We began with an antibody Fv sitting on a loop and the neighbouring strands of its target, the putative bacterial septation protein SpoVG.

The target: MQITDVKIRKVATEGRMKALASITLDHEFVVHDLRIIEGSSGLFVAMPSKRTPEGIFRDIAHPINGEMRQKVEAAVLETYSNMDVEILDPQHVSYGTHE

The starting design: VH: EVQLVQSGAEVKKPGASVKVSCKASGYTFIDADMYWVRQAPGQGLEWIGEIFPKFGHLNFNEKFKSRATLTVDTSTSTAYLELSSLRSEDTAVYYCARDQGEHYWGQGTLVTVSS VL: DIQMTQSPSSLSASVGDRVTITCKASQNVGTYVAWFQQKPGKAPKGLIRSASTLQSGVPSRFSGSGSGTDFTLTISSLQPEDFATYYCQQGYNNTLTFGQGTKVEIK

Modelled complex:
């Protein structure tokens, strides 16, 4: 299973939530509402989730093995990292951000 | 005011397990990342791992990954570190620390591992 | 694995001195660096976050600077309560590591 597209929308920079992401799998299936979060050991990707009454988040879509989880995280975080470079280069257009 | 209050000192034998608690107050418990650090006598600080309750995020120093378990109880705003298969070199003060931009630390829990 | 190397390991200073402690990361960590103060028998206390931002309640004689690999903690005029051990911390790329510490002693 291949990640064939990643789209990222940056959010406010002051909080721990840095961006929202969507991934497309095998050109056929899109998963929305992945979140890029700043933890104490660096950025991680939270899967699409539903808030419980206790206020914690439970995933509604997620990789079922460690290799696929790492593949999703790497693809999303690499795309996020490259947005800052592409935004500074006037000849390249990254997938857009908005507030 | 943010407060992290840890459980009391423990003495364990090699091969046993220890479970240290960290009760949080003064903030919304699930909104902050919490990490655990230990300090052997006369030594520096060593990261064990982190848990971000809101997102179910866990990450570990590879050194501890096979022996450390991080959990939370959101109903009591309490975090737990369990370290198994204890050795004498695990003798240290264990700290919880909360990171929501600013860092706040618990008072520490001395764990002594001796035969 | 990102190593943080502090320099010096210890120093002796007098009240009123300017003290500078450096921390070098083995690779680029951006500004994801924090500084902590620890007195004997006490938990560490946060001083600086994000390389240069003072935490609430920290005296303005403390300052931090740097980005990438080279970071500095400065105490502009050392006070009696500043004799302690200081640690840098990085939190980048799925790792969290501390420097080995710098002990600041009274001369």

Every structure and binding outcome here was computed rather than measured. Numbering runs sequentially along each chain.

Both antibody chains gathered around the target's loop residues Ser40 and Ser41. VH Asp33, Glu50, Asn59 and Asp99 hydrogen-bonded to this pair, as did the backbone of VL Asn94 and Thr95. Nearby, VH Phe52, Phe55 and His57 covered a hydrophobic patch formed by target Ile37, Phe44 and Ala46, while VH Asp99 made a salt bridge with target Arg16.

## Step 1: VH 50, VL 32

First came lysine in place of VH Glu50 and tryptophan in place of VL Tyr32: predicted binding worsened greatly. Glu50 had hydrogen-bonded to both target serines, and Tyr32 had rested against target Glu38. The variant could not be placed reliably, perhaps because the charge reversal disrupted the serines' pocket.

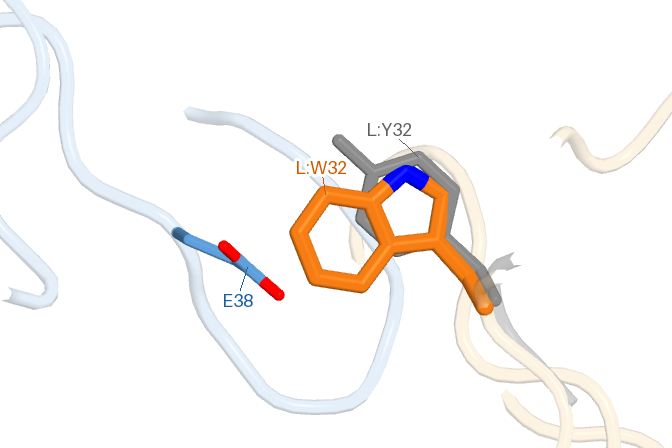
Tryptophan (orange) in place of VL Tyr32 (gray), laid onto the earlier pose beside target Glu38 (blue). In every panel, a dashed line is a polar contact in that particular model; the description keeps to bonds found in a majority of the models.

## Step 2: VH 30, 52; VL 91, 95

Valine in place of VH Ile30, methionine in place of VH Phe52, and alanines in place of VL Gly91 and Thr95 left the predicted hold far looser than the running best's. Ile30 had contacted target Gly55 and Ile56, and Phe52 the hydrophobic patch. Losing the ring may have mattered, but no dependable structure emerged.

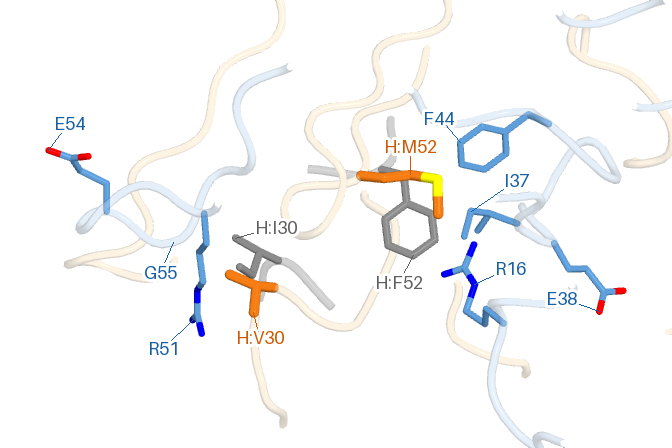
VH Met52 and Val30 with target Ile37, Phe44 and Gly55.

## Step 3: VL 92, 96

With arginine in place of VL Tyr92 and methionine in place of VL Leu96, the modelled interface was plausibly more stable. Position 92 only brushed target Ser41 and Gly42, before and after. Methionine kept leucine's contact with target Ser40 but not Ser41, and VH Ile30 and Tyr35 lost packing. These contacts did not explain the gain. Both mutations entered the running best.

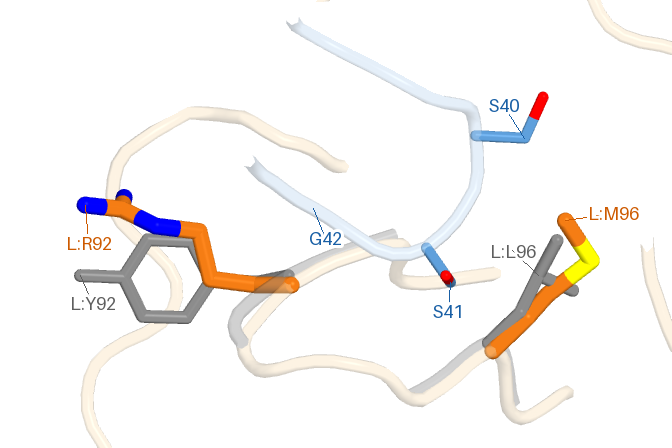
VL Met96 and Arg92 beside target Ser40, Ser41 and Gly42.

## Step 4: VH 50, 52, 99; VL 93

Next, in VH, glutamine in place of Glu50 and tyrosines in place of Phe52 and Asp99, plus glycine in place of VL Asn93. Predicted direction of binding: steeply downward. Both acids had hydrogen-bonded to the serine loop, and Asp99 had paired with target Arg16. Removing their charges may have undone that network, though the new contacts were uncertain.

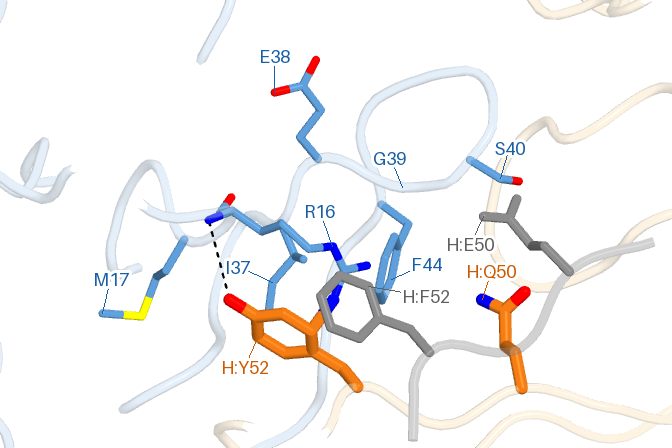
VH Tyr52 and Gln50 with target Arg16, Ile37, Ser40 and Phe44.

## Step 5: VH 52; VL 89, 95, 96

Here it was isoleucine in place of VH Phe52, with threonine, glutamine and histidine in place of VL Gln89, Thr95 and Met96: computed binding worsened sharply. Phe52 had lain against target Arg16, Ile37 and Phe44, a spread that branched isoleucine might struggle to cover. Without a trustworthy pose, the cause stayed open.

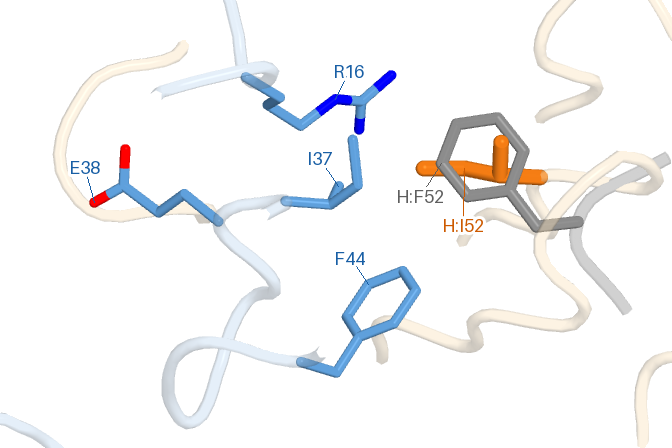
VH Ile52 with target Arg16, Ile37 and Phe44.

## Step 6: VH 55, 100

Tyrosine in place of VH Phe55 and aspartate in place of VH Gln100 loosened the predicted hold. Tyrosine kept target Ile37 and Phe44 but lost Arg35 and Ala46, and VH Phe52 came away from target Ile37. Position 100 still only grazed target Arg16. The added hydroxyl may have fitted poorly on this largely nonpolar surface.

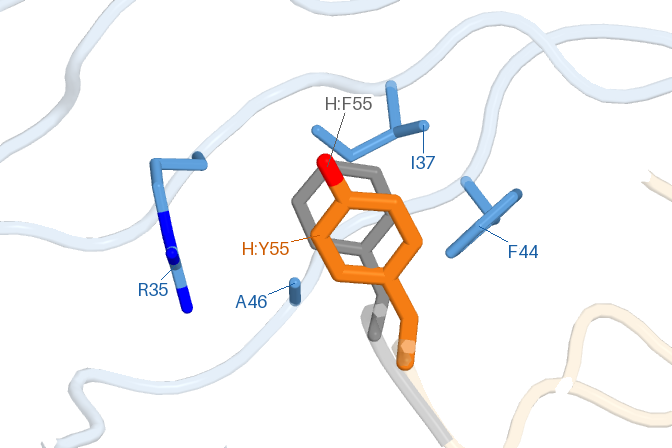
VH Tyr55 with target Arg35, Ile37, Phe44 and Ala46.

## Step 7: VH 53, 99, 101

After tryptophans in place of VH Pro53 and Asp99 and tyrosine in place of VH Gly101, the interface was expected to be much less stable. Only Asp99 had engaged the target firmly, at Arg16 and Ser40. No reliable arrangement was found; so much added bulk may have distorted the antibody's loops.

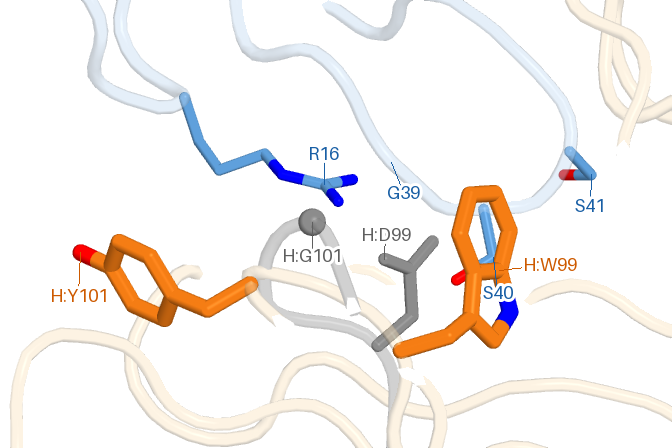
VH Trp99 and Tyr101, laid onto the earlier pose near target Arg16 and Ser40.

## Step 8: VH 54, 56; VL 92

Then arginine in place of VH Lys54, and asparagines in place of VH Gly56 and VL Arg92. Predicted direction of binding: upward. Gly56 had made no lasting contact, whereas Asn56, whose amide can both donate and accept hydrogen bonds, bonded to target Asp59 and the backbone of target Phe57. That seemed the likeliest contribution, since positions 54 and 92 kept their contacts, although it was not tested alone. VH Thr74 also reached target Ile56, and VL Tyr32 gained a hydrogen bond to target Glu38. All three mutations were carried forward.

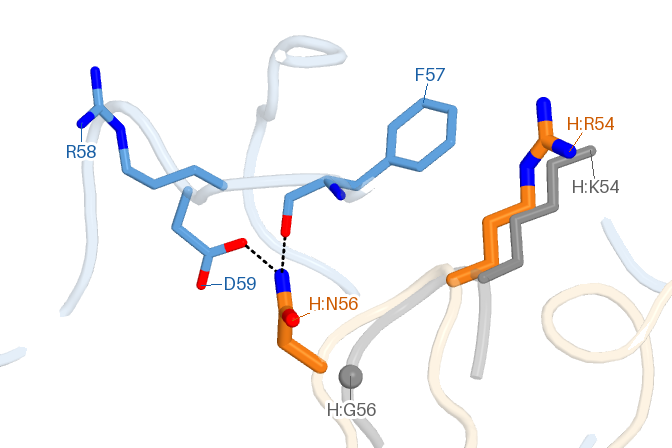
VH Asn56 and Arg54 with target Phe57, Arg58 and Asp59.

## Step 9: VH 55, VL 32

This step concerned lysine in place of VH Phe55 and arginine in place of VL Tyr32: predicted binding became far worse. The rings had lain on the hydrophobic patch and target Glu38, respectively. The new pose was uncertain, but a charged lysine was probably a poor cover for that patch.

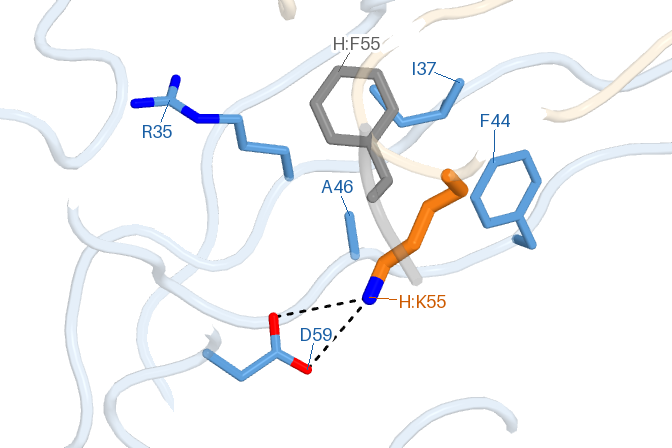
VH Lys55 with target Arg35, Ile37, Phe44 and Ala46.

## Step 10: VL 92, 96

Aspartate in place of VL Asn92 and glutamate in place of VL Met96 left the modelled hold much looser. Position 92 stayed peripheral. Glu96 and VH Glu50 gained hydrogen bonds to target Ser40, but VH Asp99 lost its own, and VL Tyr32 lost its bond to target Glu38. Crowding another acid into an acidic pocket probably cost more than the new bonds repaid.

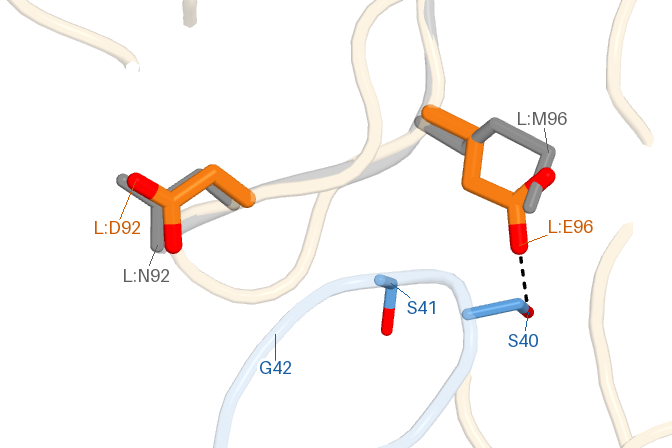
VL Glu96 and Asp92 beside target Ser40, Ser41 and Gly42.

## Step 11: VH 35, 55

With tryptophan in place of VH Tyr35 and valine in place of VH Phe55, the computed interface was far less stable. Tyr35 had only skimmed target Ser40, while Phe55 had spanned the hydrophobic patch. Valine may have been too short for that job, though no convincing structure was available to check.

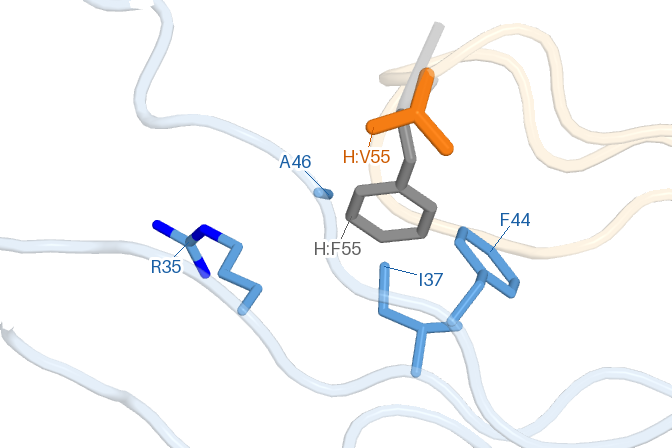
VH Val55 with target Ile37, Phe44 and Ala46.

## Step 12: VH 35, 50

Next, asparagine in place of VH Tyr35 and threonine in place of VH Glu50. Expected direction of binding: sharply downward. The variant had no dependable pose, but the shorter threonine probably could not reproduce glutamate's hydrogen bonds to target Ser40 and Ser41.

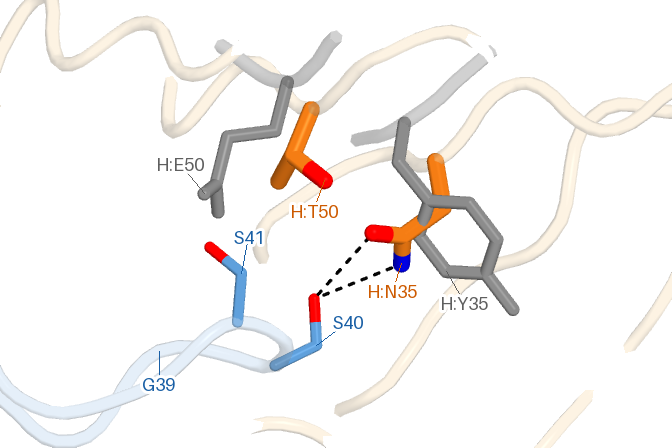
VH Thr50 and Asn35 with target Gly39, Ser40 and Ser41.

## Step 13: VH 33, 99, 101

Here the mutations, all in VH, were glutamate in place of Asp33, tryptophan in place of Asp99 and tyrosine in place of Gly101: predicted binding worsened greatly. Glu33 preserved the hydrogen bonds to target Ser40. Trp99 traded aspartate's salt bridge and hydrogen bonds for packing across target Arg16, Glu38, Gly39 and Ser40. Tyr101 hardly reached the target, and VL Tyr32 lost its bond to target Glu38. The contacts did not single out a cause.

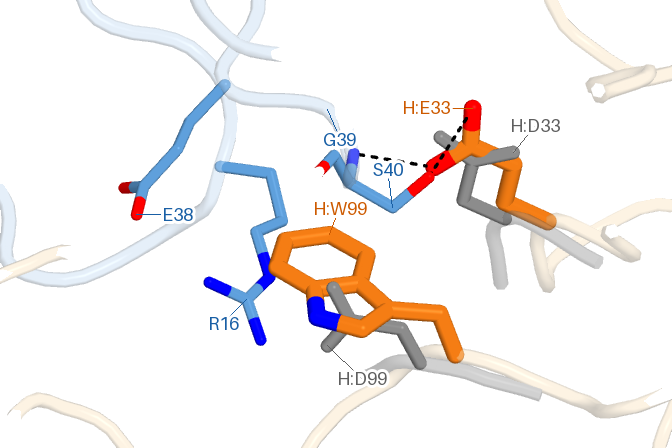
VH Trp99 and Glu33 with target Arg16, Glu38, Gly39 and Ser40.

## Step 14: VH 100, VL 95

Methionine in place of VH Gln100 and serine in place of VL Thr95 left the predicted hold about as it was. Position 100 remained at the fringe of target Arg16, and position 95 still bonded to target Ser41 through its backbone, which presumably made the swap easy to absorb. The running best stood.

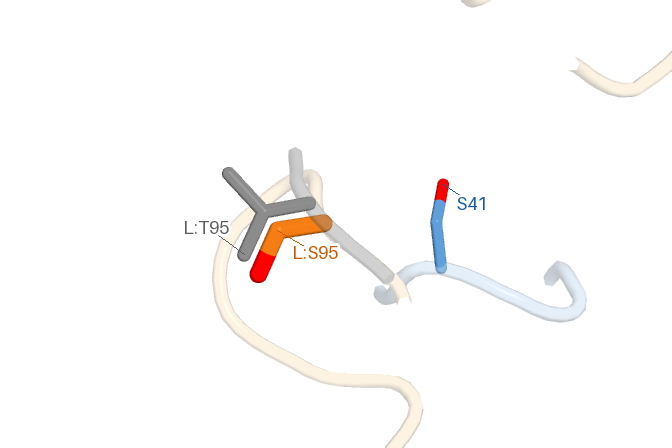
VL Ser95 beside target Ser41.

## Step 15: VH 33, 99; VL 49, 94

After glutamate and tryptophan in place of VH Asp33 and Asp99, with proline and glycine in place of VL Arg49 and Asn94, the modelled interface was plausibly more stable. Glu33 again kept the bonds to target Ser40, and Trp99 again exchanged polar bonds for broad packing. Position 49 had no steady contact either way, and Gly94 retained the backbone bond to target Ser41.

Because step 13 shared both VH mutations, the difference lay in keeping VH Gly101, adding the VL mutations, or both. The contacts did not settle which. All four mutations joined the running best.

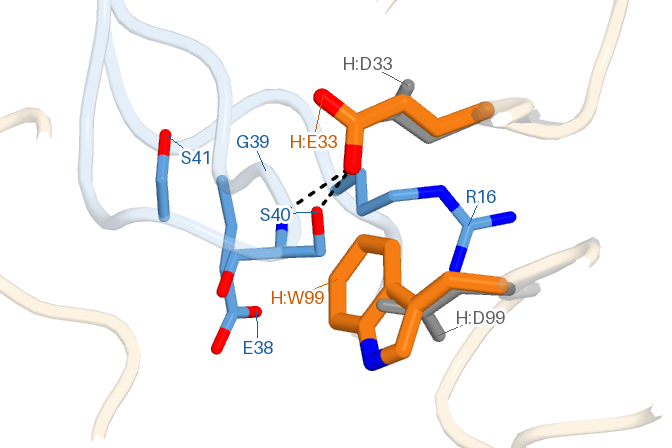
VH Trp99 and Glu33 with target Arg16 and Glu38 through Ser41.

## Step 16: VH 101; VL 93, 95

Then tyrosine in place of VH Gly101, with lysine and isoleucine in place of VL Asn93 and Thr95. Predicted direction of binding: downward. All three positions had been marginal. Tyr101 now leaned on target Arg16 and Lys93 made a backbone bond to target Ser41, but VL Gly91 lost its backbone bond to target Gly42. A shifted VL loop may have outweighed the added contacts.

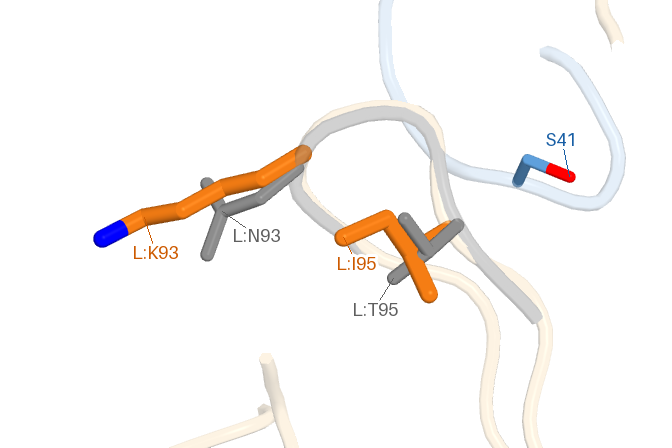
VL Lys93 and Ile95 beside target Ser41.

## Step 17: VH 30; VL 32, 91

This step brought valine in place of VH Ile30, with phenylalanine and arginine in place of VL Tyr32 and Gly91: computed binding worsened severely. Contacts at positions 30 and 32 were unchanged. Arg91 pressed against target Ser40 and lost glycine's backbone bond to target Gly42, suggesting too little room for a large side chain.

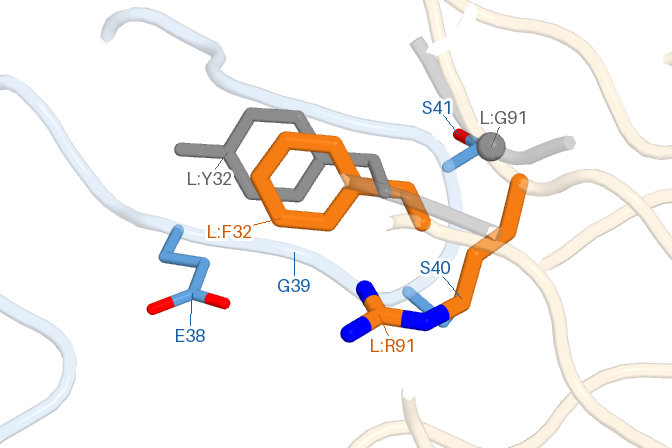
VL Arg91 and Phe32 with target Glu38 through Ser41.

## The design and its lessons

The overall best came from step 15, with predicted binding far better than at the start. It carried VH Glu33, Arg54, Asn56 and Trp99, and VL Pro49, Asn92, Gly94 and Met96.

The final design: VH: EVQLVQSGAEVKKPGASVKVSCKASGYTFIDAEMYWVRQAPGQGLEWIGEIFPRFNHLNFNEKFKSRATLTVDTSTSTAYLELSSLRSEDTAVYYCARWQGEHYWGQGTLVTVSS VL: DIQMTQSPSSLSASVGDRVTITCKASQNVGTYVAWFQQKPGKAPKGLIPSASTLQSGVPSRFSGSGSGTDFTLTISSLQPEDFATYYCQQGNNGTMTFGQGTKVEIK

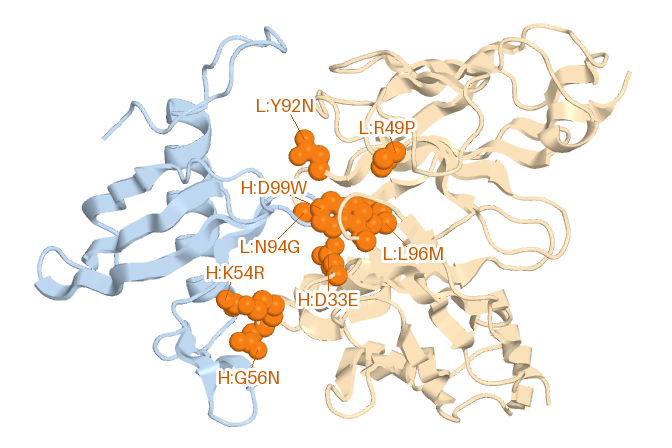
The final complex, with the target pale blue, the binder pale orange and side chains that differ from the start as orange spheres.

So what did this target want? Mutations always came in groups, so the lessons for single positions are inferences. The predictions favored hydrogen-bond partners around target Ser40 and Ser41, supplied by acids at VH 33 and 50 and asparagine at VH 59, with nonpolar VL Met96 alongside and backbone bonds from VL Gly91 and Gly94 to the same loop. They favored phenylalanines at VH 52 and 55 over the hydrophobic patch, and an amide at VH 56 facing target Phe57 and Asp59. VH 99 could use aspartate's salt bridge or, in suitable company, tryptophan's broad face.

The predictions went against every design that replaced VH Glu50, Phe52 or Phe55, put tyrosine at VH 101, enlarged VL Gly91, or brought an extra acid into the serine pocket at VL 96.